# Side-chain substitutions at the interface of a 68-residue minibinder

The target is a phosphopantetheine binding protein from Anaerobacterium chartisolvens: MEIDYVRTVIKQLILKKAECPEFKDDIDLFSTGLNLNSIQYIELVVEIETKFGIKFDNKDLLIDAFNNVGELVRYVFSKVELKHKQE

The starting binder is: NSSFFDSVSPLQLSLFSISRTSGNGRDIIREIIRQFVDGPELVEKVLDRIMEYIPVMERELEKELAAQ

Folding the sequences together gives this model.
Amino acid sequence: MEIDYVRTVIKQLILKKAECPEFKDDIDLFSTGLNLNSIQYIELVVEIETKFGIKFDNKDLLIDAFNNVGELVRYVFSKVELKHKQE
Amino acid sequence: NSSFFDSVSPLQLSLFSISRTSGNGRDIIREIIRQFVDGPELVEKVLDRIMEYIPVMERELEKELAAQ
Repeated sequence: MEIDYVRTVIKQLILKKAECPEFKDDIDLFSTGLNLNSIQYIELVVEIETKFGIKFDNKDLLIDAFNNVGELVRYVFSKVELKHKQE
Repeated sequence: NSSFFDSVSPLQLSLFSISRTSGNGRDIIREIIRQFVDGPELVEKVLDRIMEYIPVMERELEKELAAQ
């Protein structure tokens, strides 16, 4: 699975919430960027977990876990790679 | 002036407080989630994920208070 596919899926999930038609990977998830609140963030996490069959570590549900969308994408990709190796 | 309180949102703290102080905490939290999340299946998944996180948050709060 390619990281570009993971990025595309995550951006599609974000677009459903943020109503932002276009953004770069360096955008912040919260008030200085996409303006998600912490429940919407956990919703996004749950959707990612369901889509890719992975589970985030509990510490990464905090609002300061990822500085931007790009960091979130890389985190998800690393979890997906780990799961793929175990199959 | 706690570093932990810088890492959590006021909304997360409210959900924690509801969970500790109300016998109906899960139901109250579900209704709050429904204000932001569409679809009953997704609401329940988000609720379950938050309920799993609350004990972790409790442990971190206890550590912060003990260090003060």

The site is largely helical. The target offers hydrophobic side chains (Ile39, Ile42, Val46, Leu61, Leu62 and Ile63) alongside polar and charged ones, including Ser38, Glu43, Glu47, Glu49, Lys55 and Asn58. All structures and binding effects described here are computed predictions, not experimental findings. Each variant is made from, and compared with, the best design so far, called the template.

## 1. R49M+E52Y

Binder Arg49 lies against target Ile42, Val46, Lys55 and Leu61, forms a salt bridge with Glu49, and hydrogen-bonds to Asn58 and the Phe56 backbone. Binder Glu52 pairs with target Lys55. R49M+E52Y is predicted to render the binder far less sticky. No reliable pose emerges, plausibly because neither new side chain can form a salt bridge.

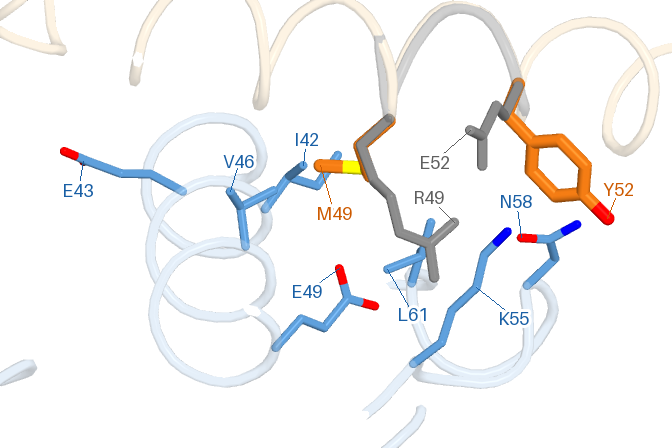
R49M+E52Y laid onto the template's pose, with old side chains gray, new ones orange and target residues, including Glu49 and Lys55, blue. These views use one predicted model apiece and draw its polar contacts as dashes; a bond that most other predictions lack is treated as absent in the text.

## 2. E41K+K45R

Binder Glu41 has no steady contact, while Lys45 rests on target Val46. E41K+K45R is predicted to bind about as well as the template, which is retained. Binder Lys41 remains unengaged, and Arg45 adds packing and a hydrogen bond to target Thr50 without evident benefit.

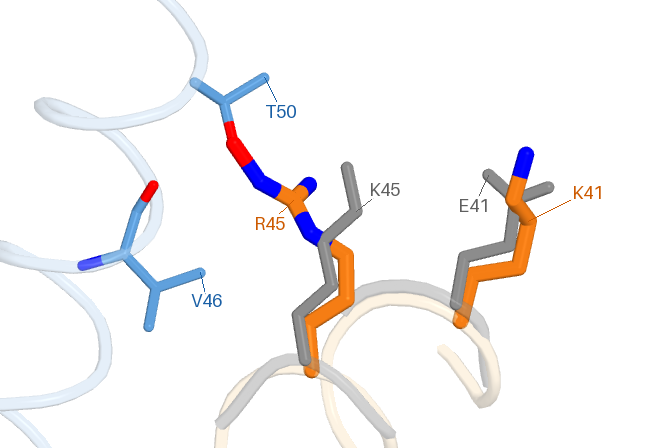
E41K+K45R, with target Val46 and Thr50.

## 3. S9L+Q12A

Binder Ser9 hydrogen-bonds to target Ser38 and touches Ile63; binder Gln12 touches target Ser38 and bonds to the Leu61 backbone. Our model suggests that S9L+Q12A hinders recognition. Leu9 finds no steady partner, Ala12 only grazes target Ser38, and the pose shifts. The lost hydrogen bonds or packing may have held this segment in place.

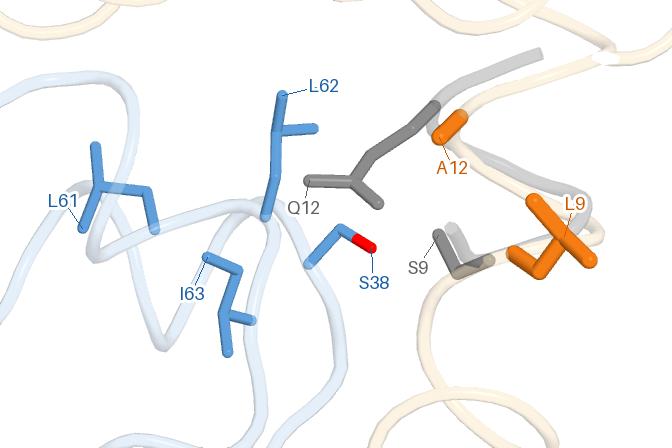
S9L+Q12A, with target Ser38, Leu61 and Ile63.

## 4. Q12M+G39D

Here binder Gln12, which meets target Ser38 and Leu61, changes together with the unengaged loop residue Gly39. Q12M+G39D is predicted to make the binder stickier, and becomes the template. Met12 packs against target Ser38 and Ile42, and binder Phe4 gains contact with target Leu62, while Asp39 has no steady partner. Hydrophobic packing may outweigh the lost hydrogen bond, although the two substitutions cannot be separated.

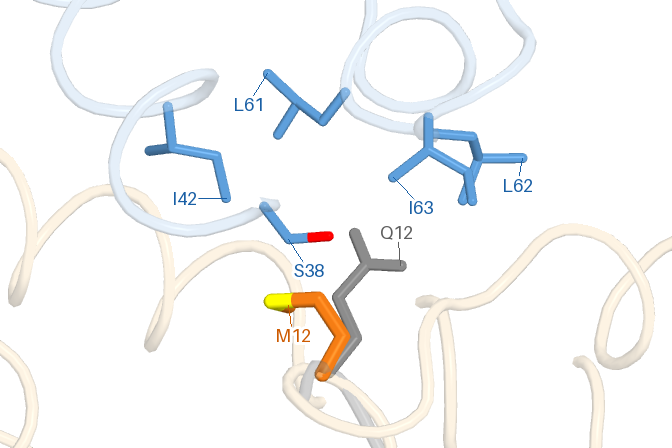
Q12M, with target Ser38, Ile42 and Leu61.

## 5. I32M+R49T

Binder Ile32 brushes target Ile39, while Arg49 holds its network around target Glu49. I32M+R49T is predicted to be a weaker binder than the template. Met32 stays marginal, and Thr49 reaches only target Ile42. Threonine is probably too short to replace arginine, and lacks its charge.

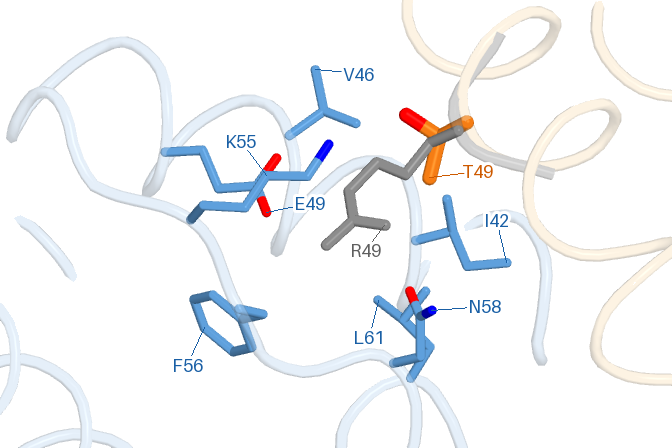
R49T, with target Ile42, Glu49, Phe56 and Asn58.

## 6. L42Y+Y53L

On the binder's third helix, Leu42 touches target Glu47, and Tyr53 sits against target Asn58, Leu61 and Leu62. Our model suggests that L42Y+Y53L enhances recognition, and both substitutions are carried forward. Leu53 keeps the same partners, Tyr42 extends to target Val46, and binder Asp38 gains a salt bridge to target Lys17 and a backbone hydrogen bond to Glu43. Broader aromatic packing, a better leucine fit or the newly engaged loop could each contribute.

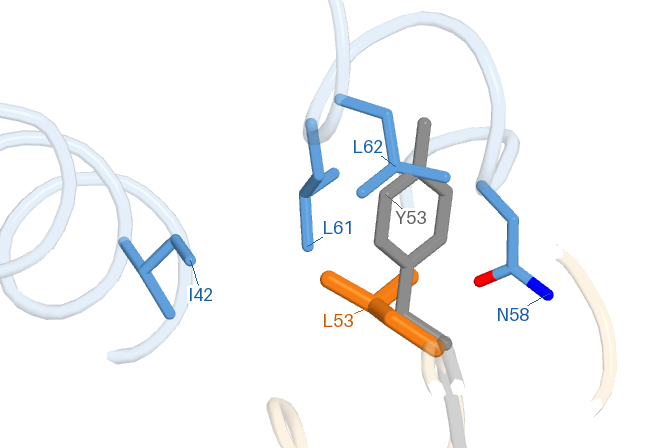
Y53L, with target Asn58, Leu61 and Leu62.

## 7. F36Y+V37L

Binder Phe36 contacts target Asn37 and Ile39, and binder Val37 contacts target Glu43. F36Y+V37L is predicted to leave the binder less sticky. Tyr36 keeps its partners and Leu37 adds target Ile39, but binder Asp38 loses its bonds to target Lys17 and Glu43. The added bulk may displace the loop.

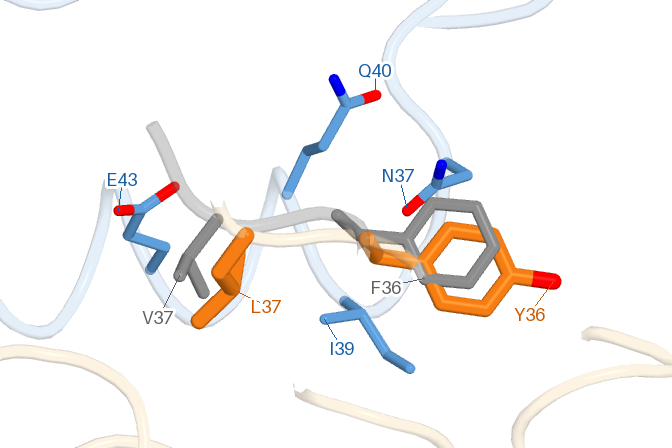
F36Y+V37L, with target Asn37, Ile39 and Glu43.

## 8. S19Y+Y42I

Binder Ser19 makes no lasting contact, whereas Tyr42 covers target Val46 and Glu47. Relative to the template, S19Y+Y42I is a weaker binder in prediction. Binder Tyr19 stays unengaged, Ile42 merely skims target Glu43 and Glu47, and the binder's Asp38 bonds disappear. The ring at position 42 may therefore help seat the neighbouring loop.

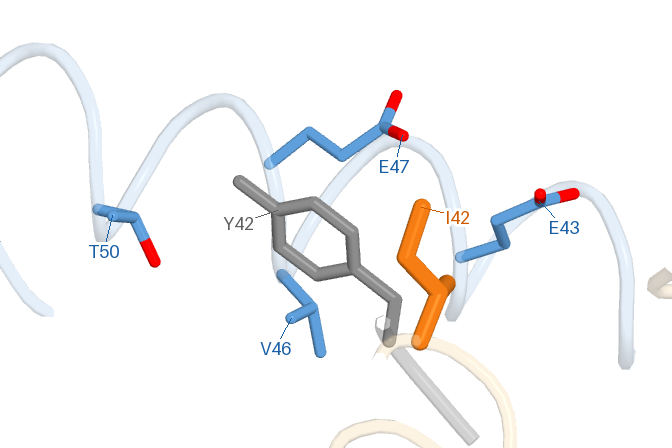
Y42I, with target Glu43, Val46 and Glu47.

## 9. D39S+V46I

In the current template, binder Asp39 bonds through its backbone to target Glu43 and lies near Glu47; binder Val46 also touches Glu43. Our model suggests that D39S+V46I hinders recognition. Ser39 loses the hydrogen bond, while Ile46 adds contact with target Val46. Removing a like charge near Glu47 apparently fails to offset a looser loop or a crowded helix.

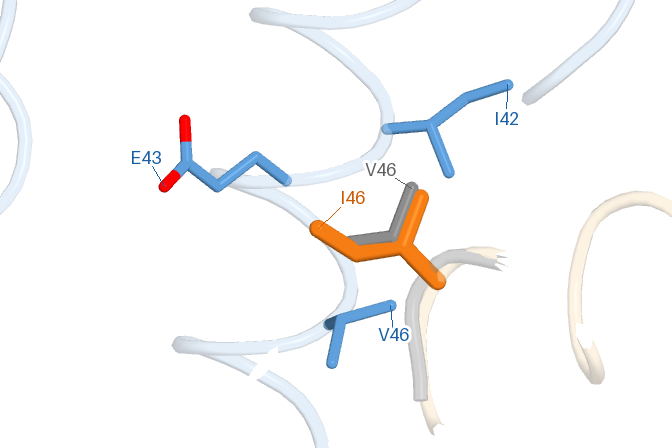
V46I, with target Ile42, Glu43 and Val46.

## 10. V37F+L53I

Binder Val37 meets target Glu43, and binder Leu53 meets target Asn58, Leu61 and Leu62. V37F+L53I is predicted to render the binder much less sticky. Phe37 gains target Ile39 as binder Ile33 loses it, and Ile53 retains only target Leu61. The ring may intrude on its neighbours, while isoleucine, branched closer to the backbone, may fit poorly where leucine sat.

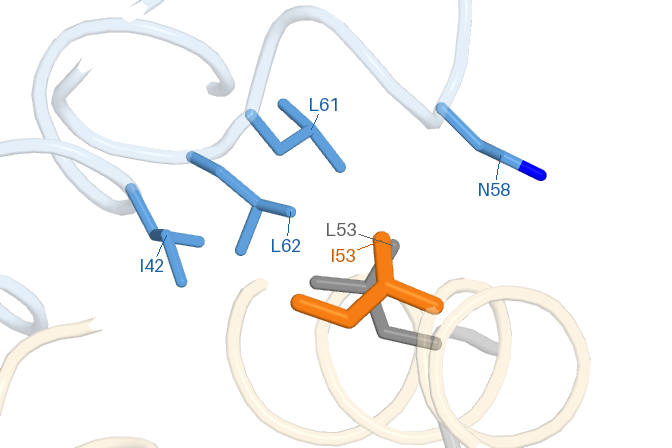
L53I, with target Asn58, Leu61 and Leu62.

## 11. V37A+R49I

This variant shortens binder Val37, beside target Glu43, and replaces binder Arg49, the partner of target Glu49. V37A+R49I is expected to be a far weaker binder than the template. It cannot be placed with confidence, so its contacts are unknown, but loss of arginine's polar bonds is a likely contributor.

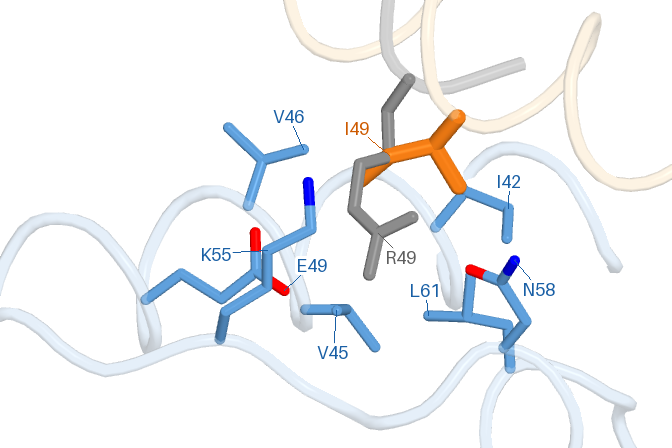
R49I, with target Val46, Glu49 and Leu61.

## 12. R49D+V56L

Binder Arg49 bonds to target Glu49, Phe56 and Asn58, while binder Val56 rests on target Asn58 and Leu62. Our model suggests that R49D+V56L severely hinders recognition. No dependable pose results. Aspartate would bring a short, negative side chain toward target Glu49, plausibly turning attraction into repulsion.

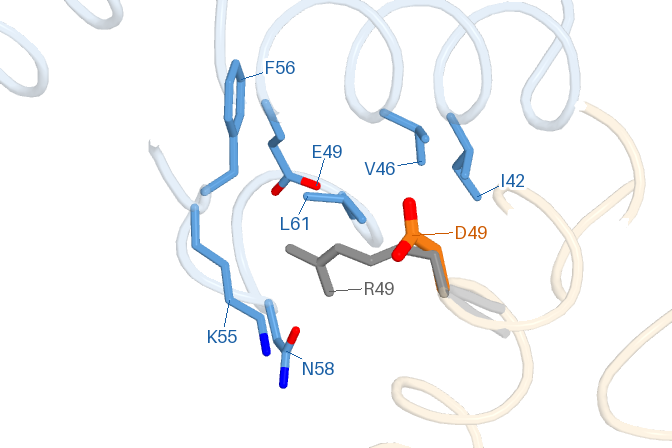
R49D laid onto the template's pose, with target Glu49, Phe56 and Asn58.

## 13. S9I+V46W

Binder Ser9 hydrogen-bonds to target Ser38, and binder Val46 lies against target Glu43. S9I+V46W is computed to make the binder far less sticky. Its placement is uncertain. Isoleucine has no hydroxyl to offer, and tryptophan may be too large to fit between the helices.

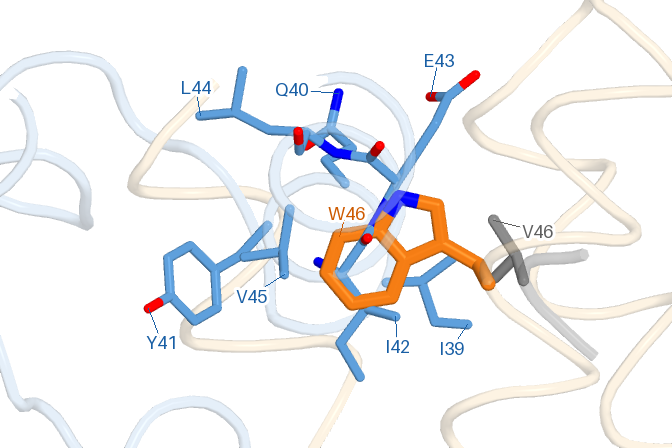
V46W laid onto the template's pose, with target Ile39, Ile42 and Glu43.

## 14. D39E+V46M

Binder Asp39 and Val46 both engage target Glu43. D39E+V46M is predicted to bind more weakly than the template. Glu39 preserves the backbone bond and Met46 additionally reaches target Ile42 and Val46, but binder Leu15 and Ile33 lose target Ile39. The longer side chains may gain local contact at the expense of packing elsewhere.

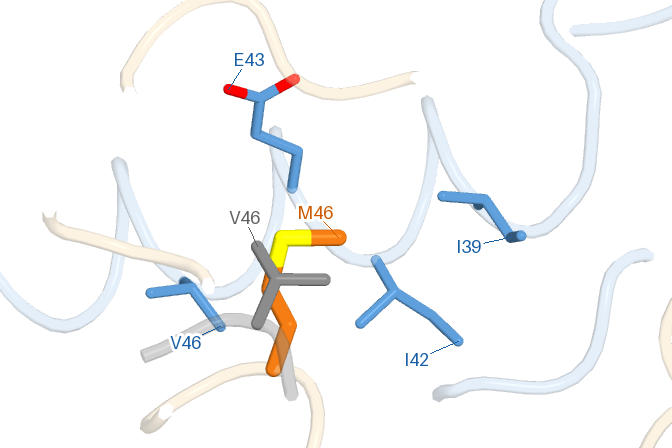
V46M, with target Ile39, Ile42, Glu43 and Val46.

## 15. F36H+R49E

Binder Phe36 covers target Asn37 and Ile39, and binder Arg49 pairs with target Glu49. Our model suggests that F36H+R49E greatly impairs recognition. No trustworthy pose is found. Charge reversal probably opposes target Glu49, and the more polar histidine may suit Ile39 less well.

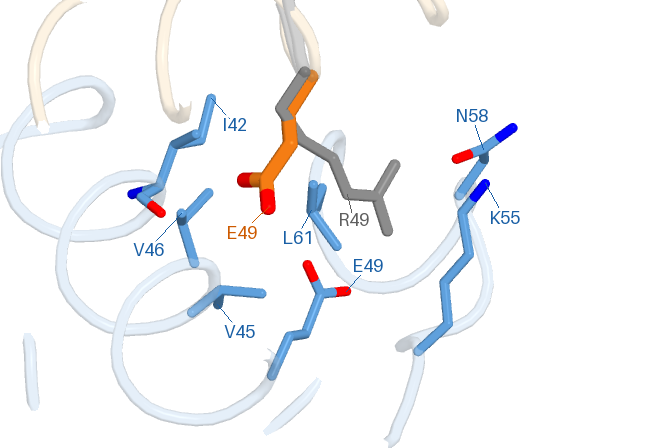
R49E laid onto the template's pose, with target Glu49 and Lys55.

## 16. V37I+D39P

The binder's loop holds target Glu43 through Val37 packing and the Asp39 backbone. V37I+D39P is predicted to leave the binder less sticky. Ile37 adds target Ile39, but Pro39 disengages and binder Asp38 loses its bonds. Proline lacks an amide hydrogen and restricts the backbone, which, along with the larger Ile37, may distort the loop.

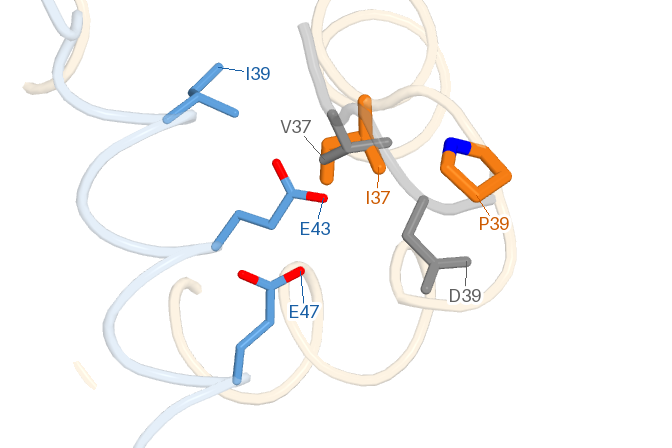
V37I+D39P, with target Ile39, Glu43 and Glu47.

## 17. R49Q+I50V

Binder Arg49 and Ile50 both touch target Ile42, with the arginine also bridging to Glu49. R49Q+I50V is modelled as a far weaker binder than the template. Its pose is unresolved. Glutamine can hydrogen-bond but probably lacks the necessary reach and charge, while valine offers less hydrophobic surface.

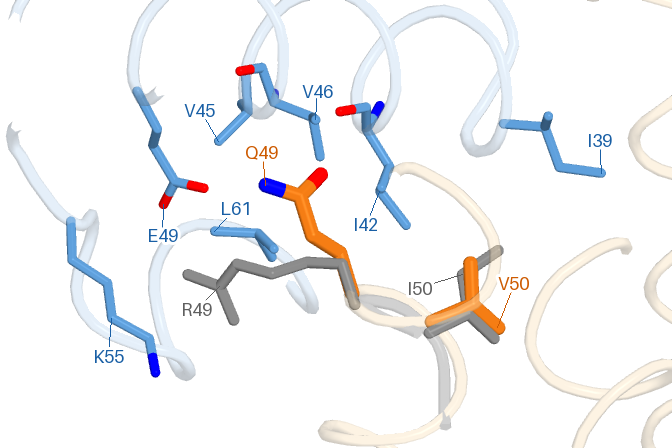
R49Q+I50V laid onto the template's pose, with target Ile42, Val46 and Glu49.

## The final design and the target's preferences

The best design is variant 6, which carries Q12M+G39D+L42Y+Y53L. It is predicted to bind far better than the starting binder, with a confidently modelled interface.

Its sequence is: NSSFFDSVSPLMLSLFSISRTSGNGRDIIREIIRQFVDDPEYVEKVLDRIMELIPVMERELEKELAAQ

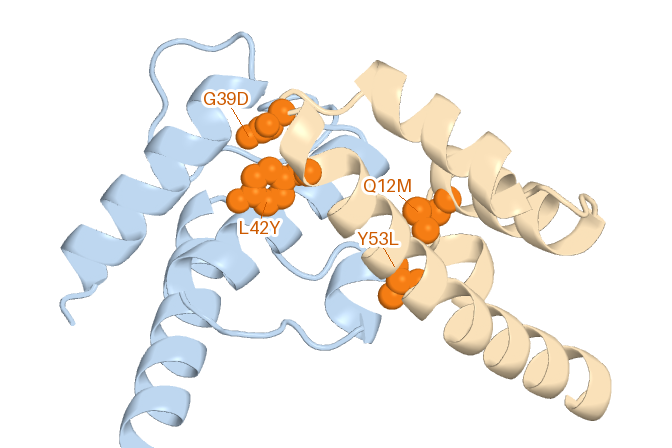
The final complex, with the target pale blue, the binder pale orange and side chains that differ from the start as orange spheres.

Because every variant pairs two substitutions, preferences at single positions are inferences. The predictions most consistently favor arginine at binder position 49, where a long, positive side chain crosses hydrophobic surface to bond with target Glu49, Phe56 and Asn58. Every variant replacing it fares worse, usually far worse.

Around it, the predictions favor hydrophobic packing: binder Met12 and Ile50 on target Ile42; binder Leu11, Leu15, Ile33 and Phe36 on target Ile39; binder Leu53 on target Leu61 and Leu62; and the ring of binder Tyr42 across target Val46 and Glu47. Polar support comes from binder Ser9 bonding to target Ser38, binder Glu52 to target Lys55, and the binder's Asp38–Asp39 loop to target Lys17 and Glu43.

They also favor keeping valine at binder positions 37 and 46, and avoiding proline at 39 or isoleucine at 42 and 53. Larger side chains at the two valines often touch more of the target, yet every variant carrying one is predicted to bind less well.